Q: Which surface of the target does the binder cover?

A: The target is a bacterial S-adenosylmethionine decarboxylase proenzyme. The binder, a nanobody, covers a helix rich in charged residues and the strands beside it. Every structure and binding outcome here is computed, not measured.

Q: These are the sequences, each numbered sequentially, with no antibody numbering scheme.

Target: MNALGRQILVEFYHCNPRVLNDRDRIASAMGEAARLSGATVVEEVFHLFNPYGISGVVVIAESHLSIHTWPEYGYAAVDLFTCGEEILPEKAFEHLQKELGSESVSVMELKRGILEPKDKPLRHKPILPAEDTCGEAA

Starting binder: EVQLVESGGGLVQAGGSLGLSCSASGLPFRFYYLGWYRQAPGKQREFVARISYDGSTDYADTVKGRFTISRDNAKNTVYLQMNSLKPEDTAVYYCSSQLFNSPPYWGQGTLVTVSS

In silico complex, binder last:
């Protein structure tokens, strides 16, 4: 399939509620997950809500990895948008399952940027130098 | 709906070979650990082989060197090549798929009979 990238949606069920509300633990787990996948981390932002719950993003050279937690339900939603096949998302999600204490996960993968260029393959955006990203304009 | 469908079972003489396959649908296959288990009549289901999403493999001691597990992510299929078969390999063989530490999905099984 000719697509710019893919979005992977992961549901983490029956997580440890204490971990899901611990901003430093979540930030550390997400950053390590990104690194284990082979991604290059650019920036990290994590916010702890009142009375509970965390939203956060790890910006990576290949796009981003994000999380939302609901400690009251033992649930976390994680998504990864990435282009190319060089990173290993499986390593990120397996790590996150362990760190969150999740007993059950589900995964969905969607192709993004499905375009029909007449005579050319789709490309990542040109980012100079040494950067590997989705959506290269030809 | 997740479905795992085994095929390739049958009757084979001792010392022979048989190839099993398991076709998976309704799941993003590349993320899953895939495995084979077997159950002889009157016995508990036992581990045979497993292959990780990164291609790493693990085998029960009773089958090492004789059985080979492999996967084809493009075809959503896991294979078990069984060589040098023995009568004690007679069992119903079950395909499994497991997302990391989640409970596995199971196929319905395929019967392998090894005659002496």
């Amino acid at each position: 399939m000719n697509a710019l990238g893919r979005q992977i949606l992961v549901e983490f069920y029956h997580c440890n509620p204490r971990v899901l509300n611990d901003r430093d633990r979540i930030a550390s787990a997400m950053g390590e997950a990104a690194r284990l996948s082979g991604a290059t981390v650019v920036e990290e932002v994590f916010h702890l809500f009142n009375p509970y719950g965390i939203s956060g993003v790890v910006v990576i050279a290949e796009s981003h990895l994000s999380i939302h937690t609901w400690p009251e339900y033992g649930y976390a939603a994680v998504d990864l948008f990435t282009c190319g096949e060089e990173i290993l998302p499986e390593k990120a999600f397996e790590h996150l399952q362990k760190e969150l204490g999740s007993e059950s996960v589900s995964v969905m993968e969607l192709k993004r940027g499905i375009l029909e260029p007449k005579d050319k393959p789709l490309r990542h955006k040109p980012i100079l130098p040494a950067e590997d990203t989705c959506g290269e304009a030809a | 709906e997740v479905q795992l469908v085994e095929s390739g079972g049958g009757l084979v003489q001792a010392g022979g070979s048989l190839g099993l396959s398991c076709s998976a649908s309704g799941l993003p296959f590349r993320f899953y650990y895939l495995g084979w288990y077997r159950q002889a009549p009157g016995k508990q289901r036992e581990f045979v082989a497993r292959i990780s999403y990164d291609g790493s493999t693990d085998y029960a001691d009773t089958v090492k060197g004789r059985f080979t597990i492999s996967r084809d992510n493009a075809k959503n299929t896991v294979y078990l090549q069984m060589n040098s078969l023995k009568p004690e390999d007679t069992a119903v063989y079950y395909c499994s798929s497991q997302l990391f530490n989640s409970p596995p999905y199971w196929g319905q099984g395929t019967l392998v009979t090894v005659s002496s």

With this binder as the first template, what would you expect from p.Phe31Tyr together with p.Asn101His?

A: Expect stronger binding, probably. In CDR1, Tyr31 still lies against the target's Glu90, Phe93 and Val107, leaves Ile8, and hydrogen-bonds to Glu109, which loses its salt bridge with the binder's Arg30. In CDR3, His101 keeps the backbone hydrogen bond to the target's Gln97 and adds a bond to Glu94. Either mutation could be responsible, and both enter the template.

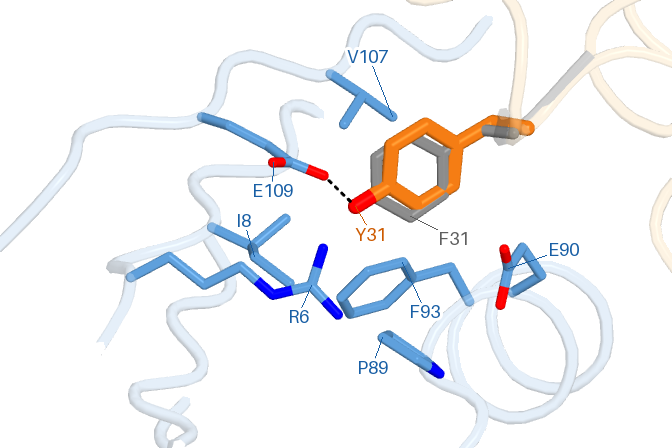
Binder mutation p.Phe31Tyr near the target's Glu90, Phe93, Val107 and Glu109, with the old side chain gray, the new one orange and target residues blue. Dashes in these pictures mark polar contacts in a single prediction; only those that persist from model to model count as bonds in the text.

Q: Tell me if p.Leu99Lys with p.Ser102Asn compromises binding.

A: Yes, predicted binding is severely compromised. In CDR3, Leu99 covers the target's Val105, Ser106 and Val107, whereas Lys99 only hydrogen-bonds to the Val105 backbone. Asn102 keeps serine's bond to that backbone and also reaches Gln97 and Ser104. The binder's Pro28 leaves Val107, and new salt bridges elsewhere don't compensate. Lost hydrophobic contact is a plausible cause, though this variant cannot separate the mutations.

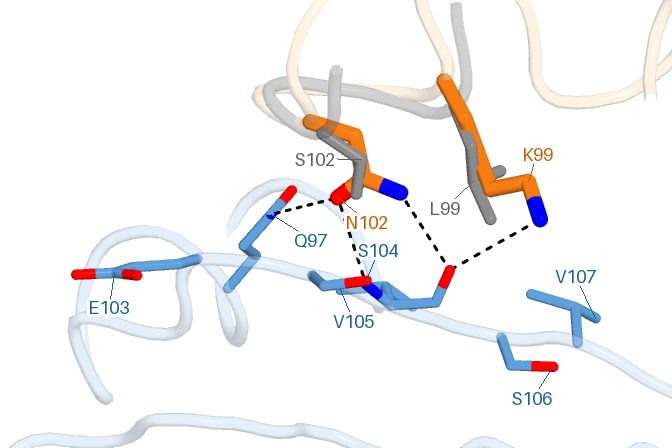
Binder mutations p.Leu99Lys and p.Ser102Asn beside target residues Gln97, Ser104, Val105 and Val107.

Q: If p.Tyr33Lys went into the template, would the complex be more or less stable?

A: Much less stable, by prediction. Tyr33 in CDR1 rests against the target's Glu94 and hydrogen-bonds to it. Lysine offers an opposite charge but makes no lasting contact, perhaps because a flexible chain cannot hold its place as the ring does.

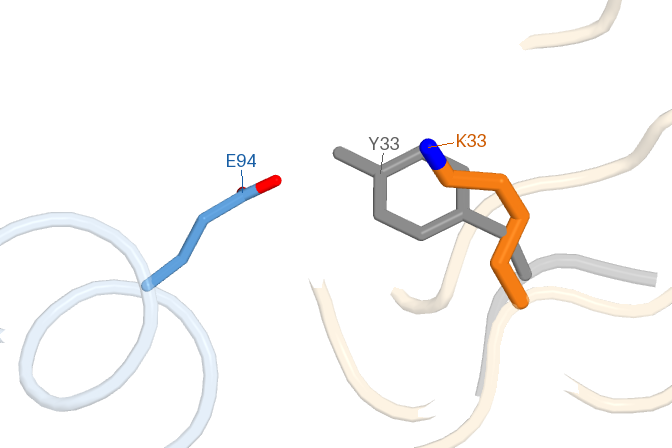
Binder mutation p.Tyr33Lys beside the target's Glu94.

Q: Is the p.Asp54Leu variant a poorer binder than the template?

A: No, it is predicted to be about equivalent. Asp54 in CDR2 only grazes the target's Lys91, while leucine settles against Lys91 and Leu88. Added contact at this edge seems to matter little, and the template keeps aspartate.

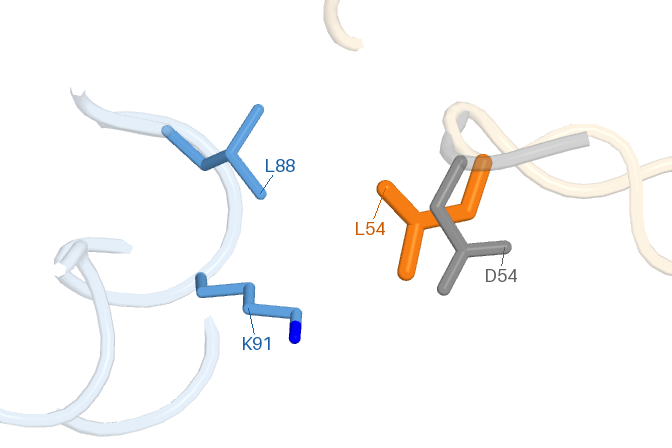
Binder mutation p.Asp54Leu near the target's Leu88 and Lys91.

Q: Is p.Phe100Asp expected to increase affinity?

A: No; a large decrease is expected. Phe100 in CDR3 sits against Glu90, Phe93 and Glu94 of the target helix. The variant has no reliable modelled placement, but removing the ring and putting a negative charge near those glutamates is probably costly.

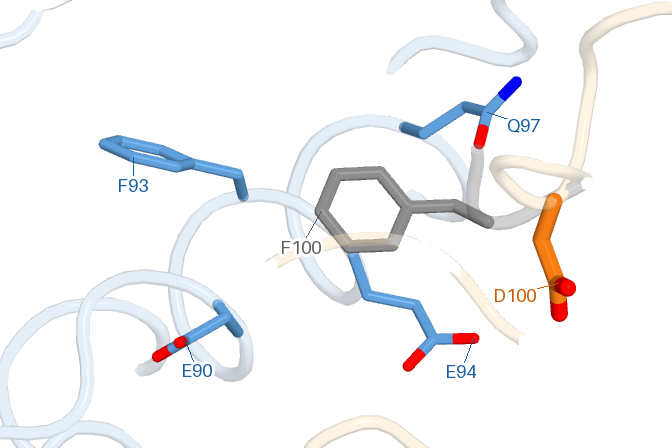
Binder mutation p.Phe100Asp, overlaid on the template's pose, with the target's Glu90, Phe93 and Glu94.

Q: What would you expect from p.Ser102Leu?

A: Expect much weaker binding, likely. Leucine touches the target's Gln97, Glu103, Ser104 and Val105, but gives up serine's hydrogen bond to the Val105 backbone. The binder's Leu99 also loses Ser106 and Val107, and Phe100 loses Glu90, suggesting that the nonpolar bulk displaces the loop.

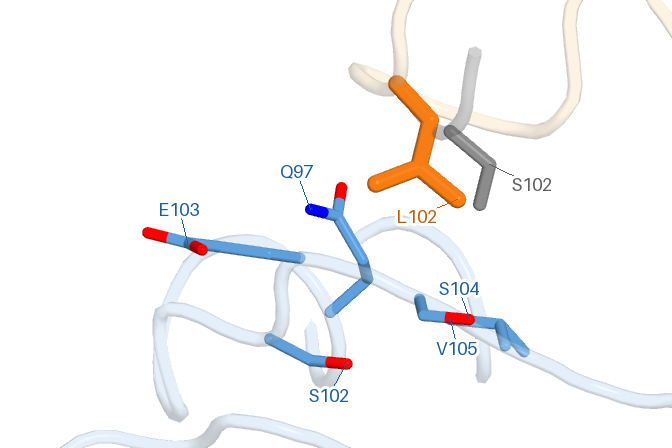
Binder mutation p.Ser102Leu among the target's Gln97, Glu103, Ser104 and Val105.

Q: Tell me if p.Ser102Lys compromises binding.

A: Yes, heavily, according to the prediction. No trustworthy arrangement of the complex emerges, so lysine's contacts are unknown. A long, charged chain may fit poorly where serine bonds to the edge of the target's strand.

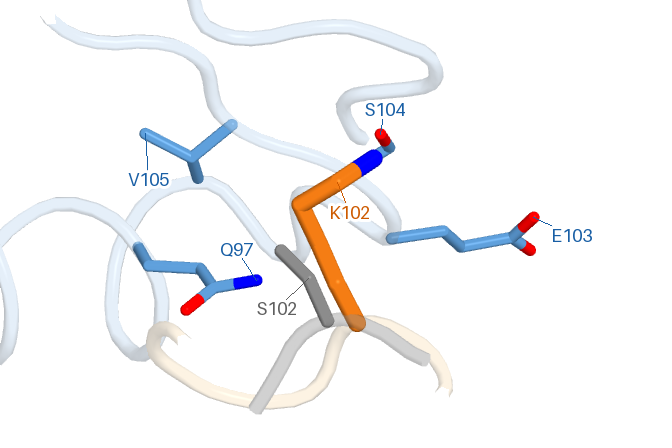
Binder mutation p.Ser102Lys, overlaid on the template's pose, near the target's Gln97, Glu103 and Val105.

Q: With p.Tyr31Val, would the complex be more or less stable?

A: Far less stable, as modelled, and the binder's position becomes uncertain. Tyr31 spans the target's Glu90, Phe93 and Val107 and hydrogen-bonds to Glu109. Valine is presumably too short to bridge helix and strand, and it has no hydroxyl.

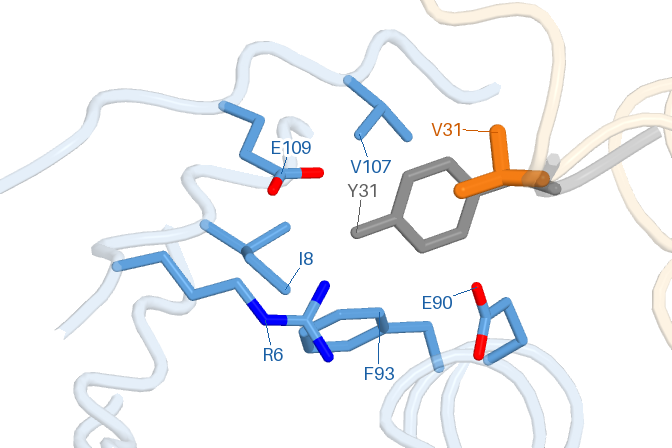
Binder mutation p.Tyr31Val facing the target's Glu90, Phe93, Val107 and Glu109.

Q: Is the p.Leu99Ser variant a poorer binder than the template?

A: Yes, a far poorer one by prediction, with no dependable placement on the target. Small, polar serine probably cannot cover the target's Val105 and Val107 as leucine does. Together with the Lys99 variant, this suggests the position needs a hydrophobic side chain.

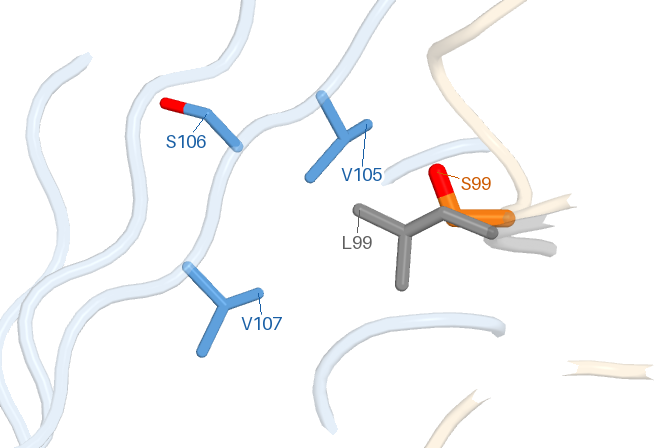
Binder mutation p.Leu99Ser, overlaid on the template's pose, with the target's Val105, Ser106 and Val107.

Q: Is p.His101Tyr expected to increase affinity?

A: Yes, an increase is expected. Tyrosine gives up histidine's hydrogen bond to the target's Glu94 but lies along Glu94, Gln97 and Lys98, keeping the backbone bond to Gln97. The larger ring plausibly suits the carbon stretches of these long side chains. The binder's Ser102 also gains a hydrogen bond to Gln97, while Leu99 loses Ser106. Tyr101 joins the template.

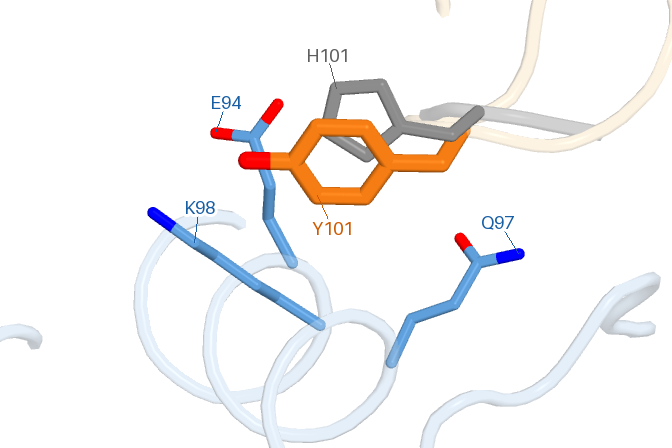
Binder mutation p.His101Tyr along the target's Glu94, Gln97 and Lys98.

Q: What would you expect from p.Ser102Asn on its own?

A: Expect stronger binding, probably. Like serine in this template, asparagine touches the target's Ser104 and hydrogen-bonds to Gln97 and the Val105 backbone, so the contacts don't explain the gain. Asn102 is carried forward. The result points to Lys99 as the liability in the earlier pairing, although that template was different.

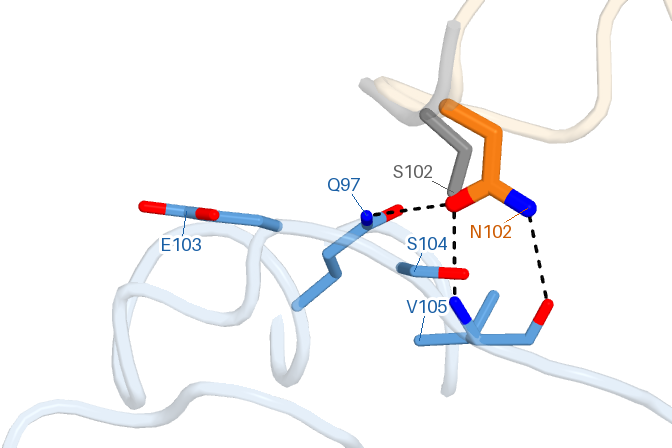
Binder mutation p.Ser102Asn near the target's Gln97, Ser104 and Val105.

Q: Tell me if p.Asn102Pro compromises binding.

A: Yes, predicted binding falls sharply, and no convincing complex forms. Proline has neither a polar side chain nor a backbone NH, so it probably cannot reproduce asparagine's bonds to the target's Gln97 and Val105. It may also bend the loop.

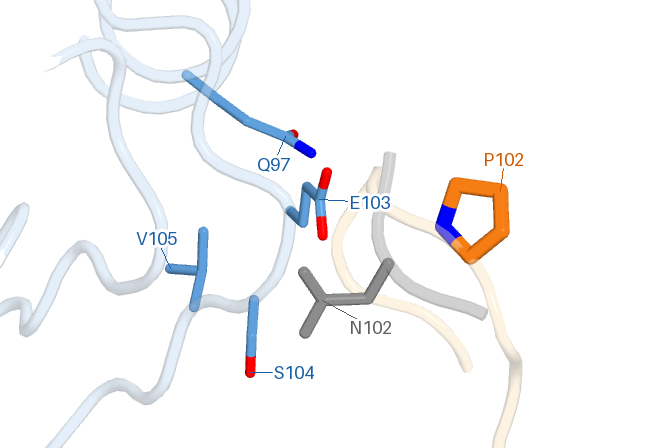
Binder mutation p.Asn102Pro with the target's Gln97, Ser104 and Val105.

Q: If p.Phe100Arg went into the template, would the complex be more or less stable?

A: Much less stable, in the prediction. Phe100 now touches the target's Glu90, Phe93, Glu94 and Val105. Arginine keeps only Glu94, forming a salt bridge there. The binder also loses Arg30's salt bridge to Glu90 and Tyr101's backbone bond to Gln97. Since both charges fare badly here, the hydrophobic ring appears to be what counts.

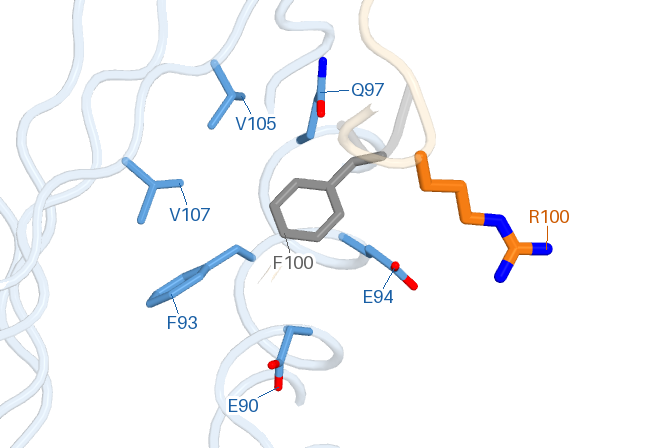
Binder mutation p.Phe100Arg near the target's Glu90, Phe93, Glu94 and Val105.

Q: Is p.Tyr31Val, made on the current template, a poorer binder?

A: Yes, again far poorer by prediction. This time the complex can be modelled, and valine touches only the target's Glu90, losing Phe93, Val107 and the hydrogen bond to Glu109. That supports the idea that this position needs reach.

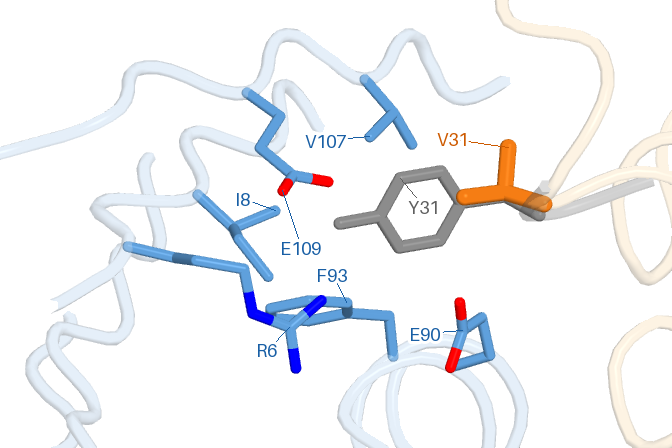
Binder mutation p.Tyr31Val with the target's Glu90, Phe93, Val107 and Glu109.

Q: Is p.Tyr33His with p.Tyr53Ser expected to increase affinity?

A: No; a large decrease is expected. His33 keeps a hydrogen bond to the target's Glu94 but no longer rests against it. In CDR2, Tyr53 lies across Glu90, Lys91 and Glu94 and bonds to Glu94, whereas serine merely brushes Glu90. The binder's Tyr31 also leaves Phe93, and Tyr101 leaves Lys98. Reduced cover of the helix is a likely cause, but neither mutation can be singled out.

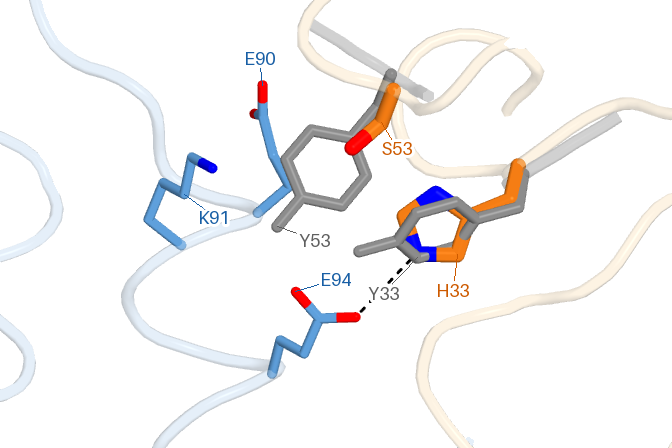
Binder mutations p.Tyr33His and p.Tyr53Ser facing the target's Glu90, Lys91 and Glu94.

Q: Which design comes out best overall?

A: The template carrying p.Phe31Tyr, p.Asn101Tyr and p.Ser102Asn relative to the start. It is predicted to bind far better than the starting binder, and its modelled interface is confident.

Final binder: EVQLVESGGGLVQAGGSLGLSCSASGLPFRYYYLGWYRQAPGKQREFVARISYDGSTDYADTVKGRFTISRDNAKNTVYLQMNSLKPEDTAVYYCSSQLFYNPPYWGQGTLVTVSS

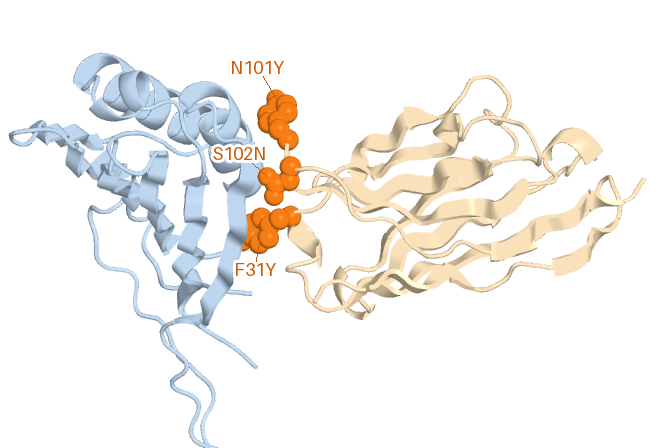
The whole final complex, with the target pale blue, the binder pale orange and side chains that differ from the start as orange spheres.

Q: So what does this target want from a binder?

A: The predictions favor aromatic rings against the helix, despite its charges. The binder's Phe100 covers the target's Phe93 and its neighbors, Tyr31 reaches from helix to strand and bonds to Glu109, and Tyr101 lies along Glu94, Gln97 and Lys98. Tyr33 and Tyr53 both bond to Glu94, though Tyr53 is never changed alone.

Along the strand, they favor hydrophobic leucine at binder position 99, over the target's Val105 and Val107, and a compact, neutral hydrogen-bonding residue at 102, with asparagine ahead of serine. Binder position 54 accepts either aspartate or leucine.

They argue against shrinking binder position 31, making 99 polar, or putting leucine, lysine or proline at 102. They also disfavor trading the rings at 33 and 100 for charges, even ones that complement the target's glutamates.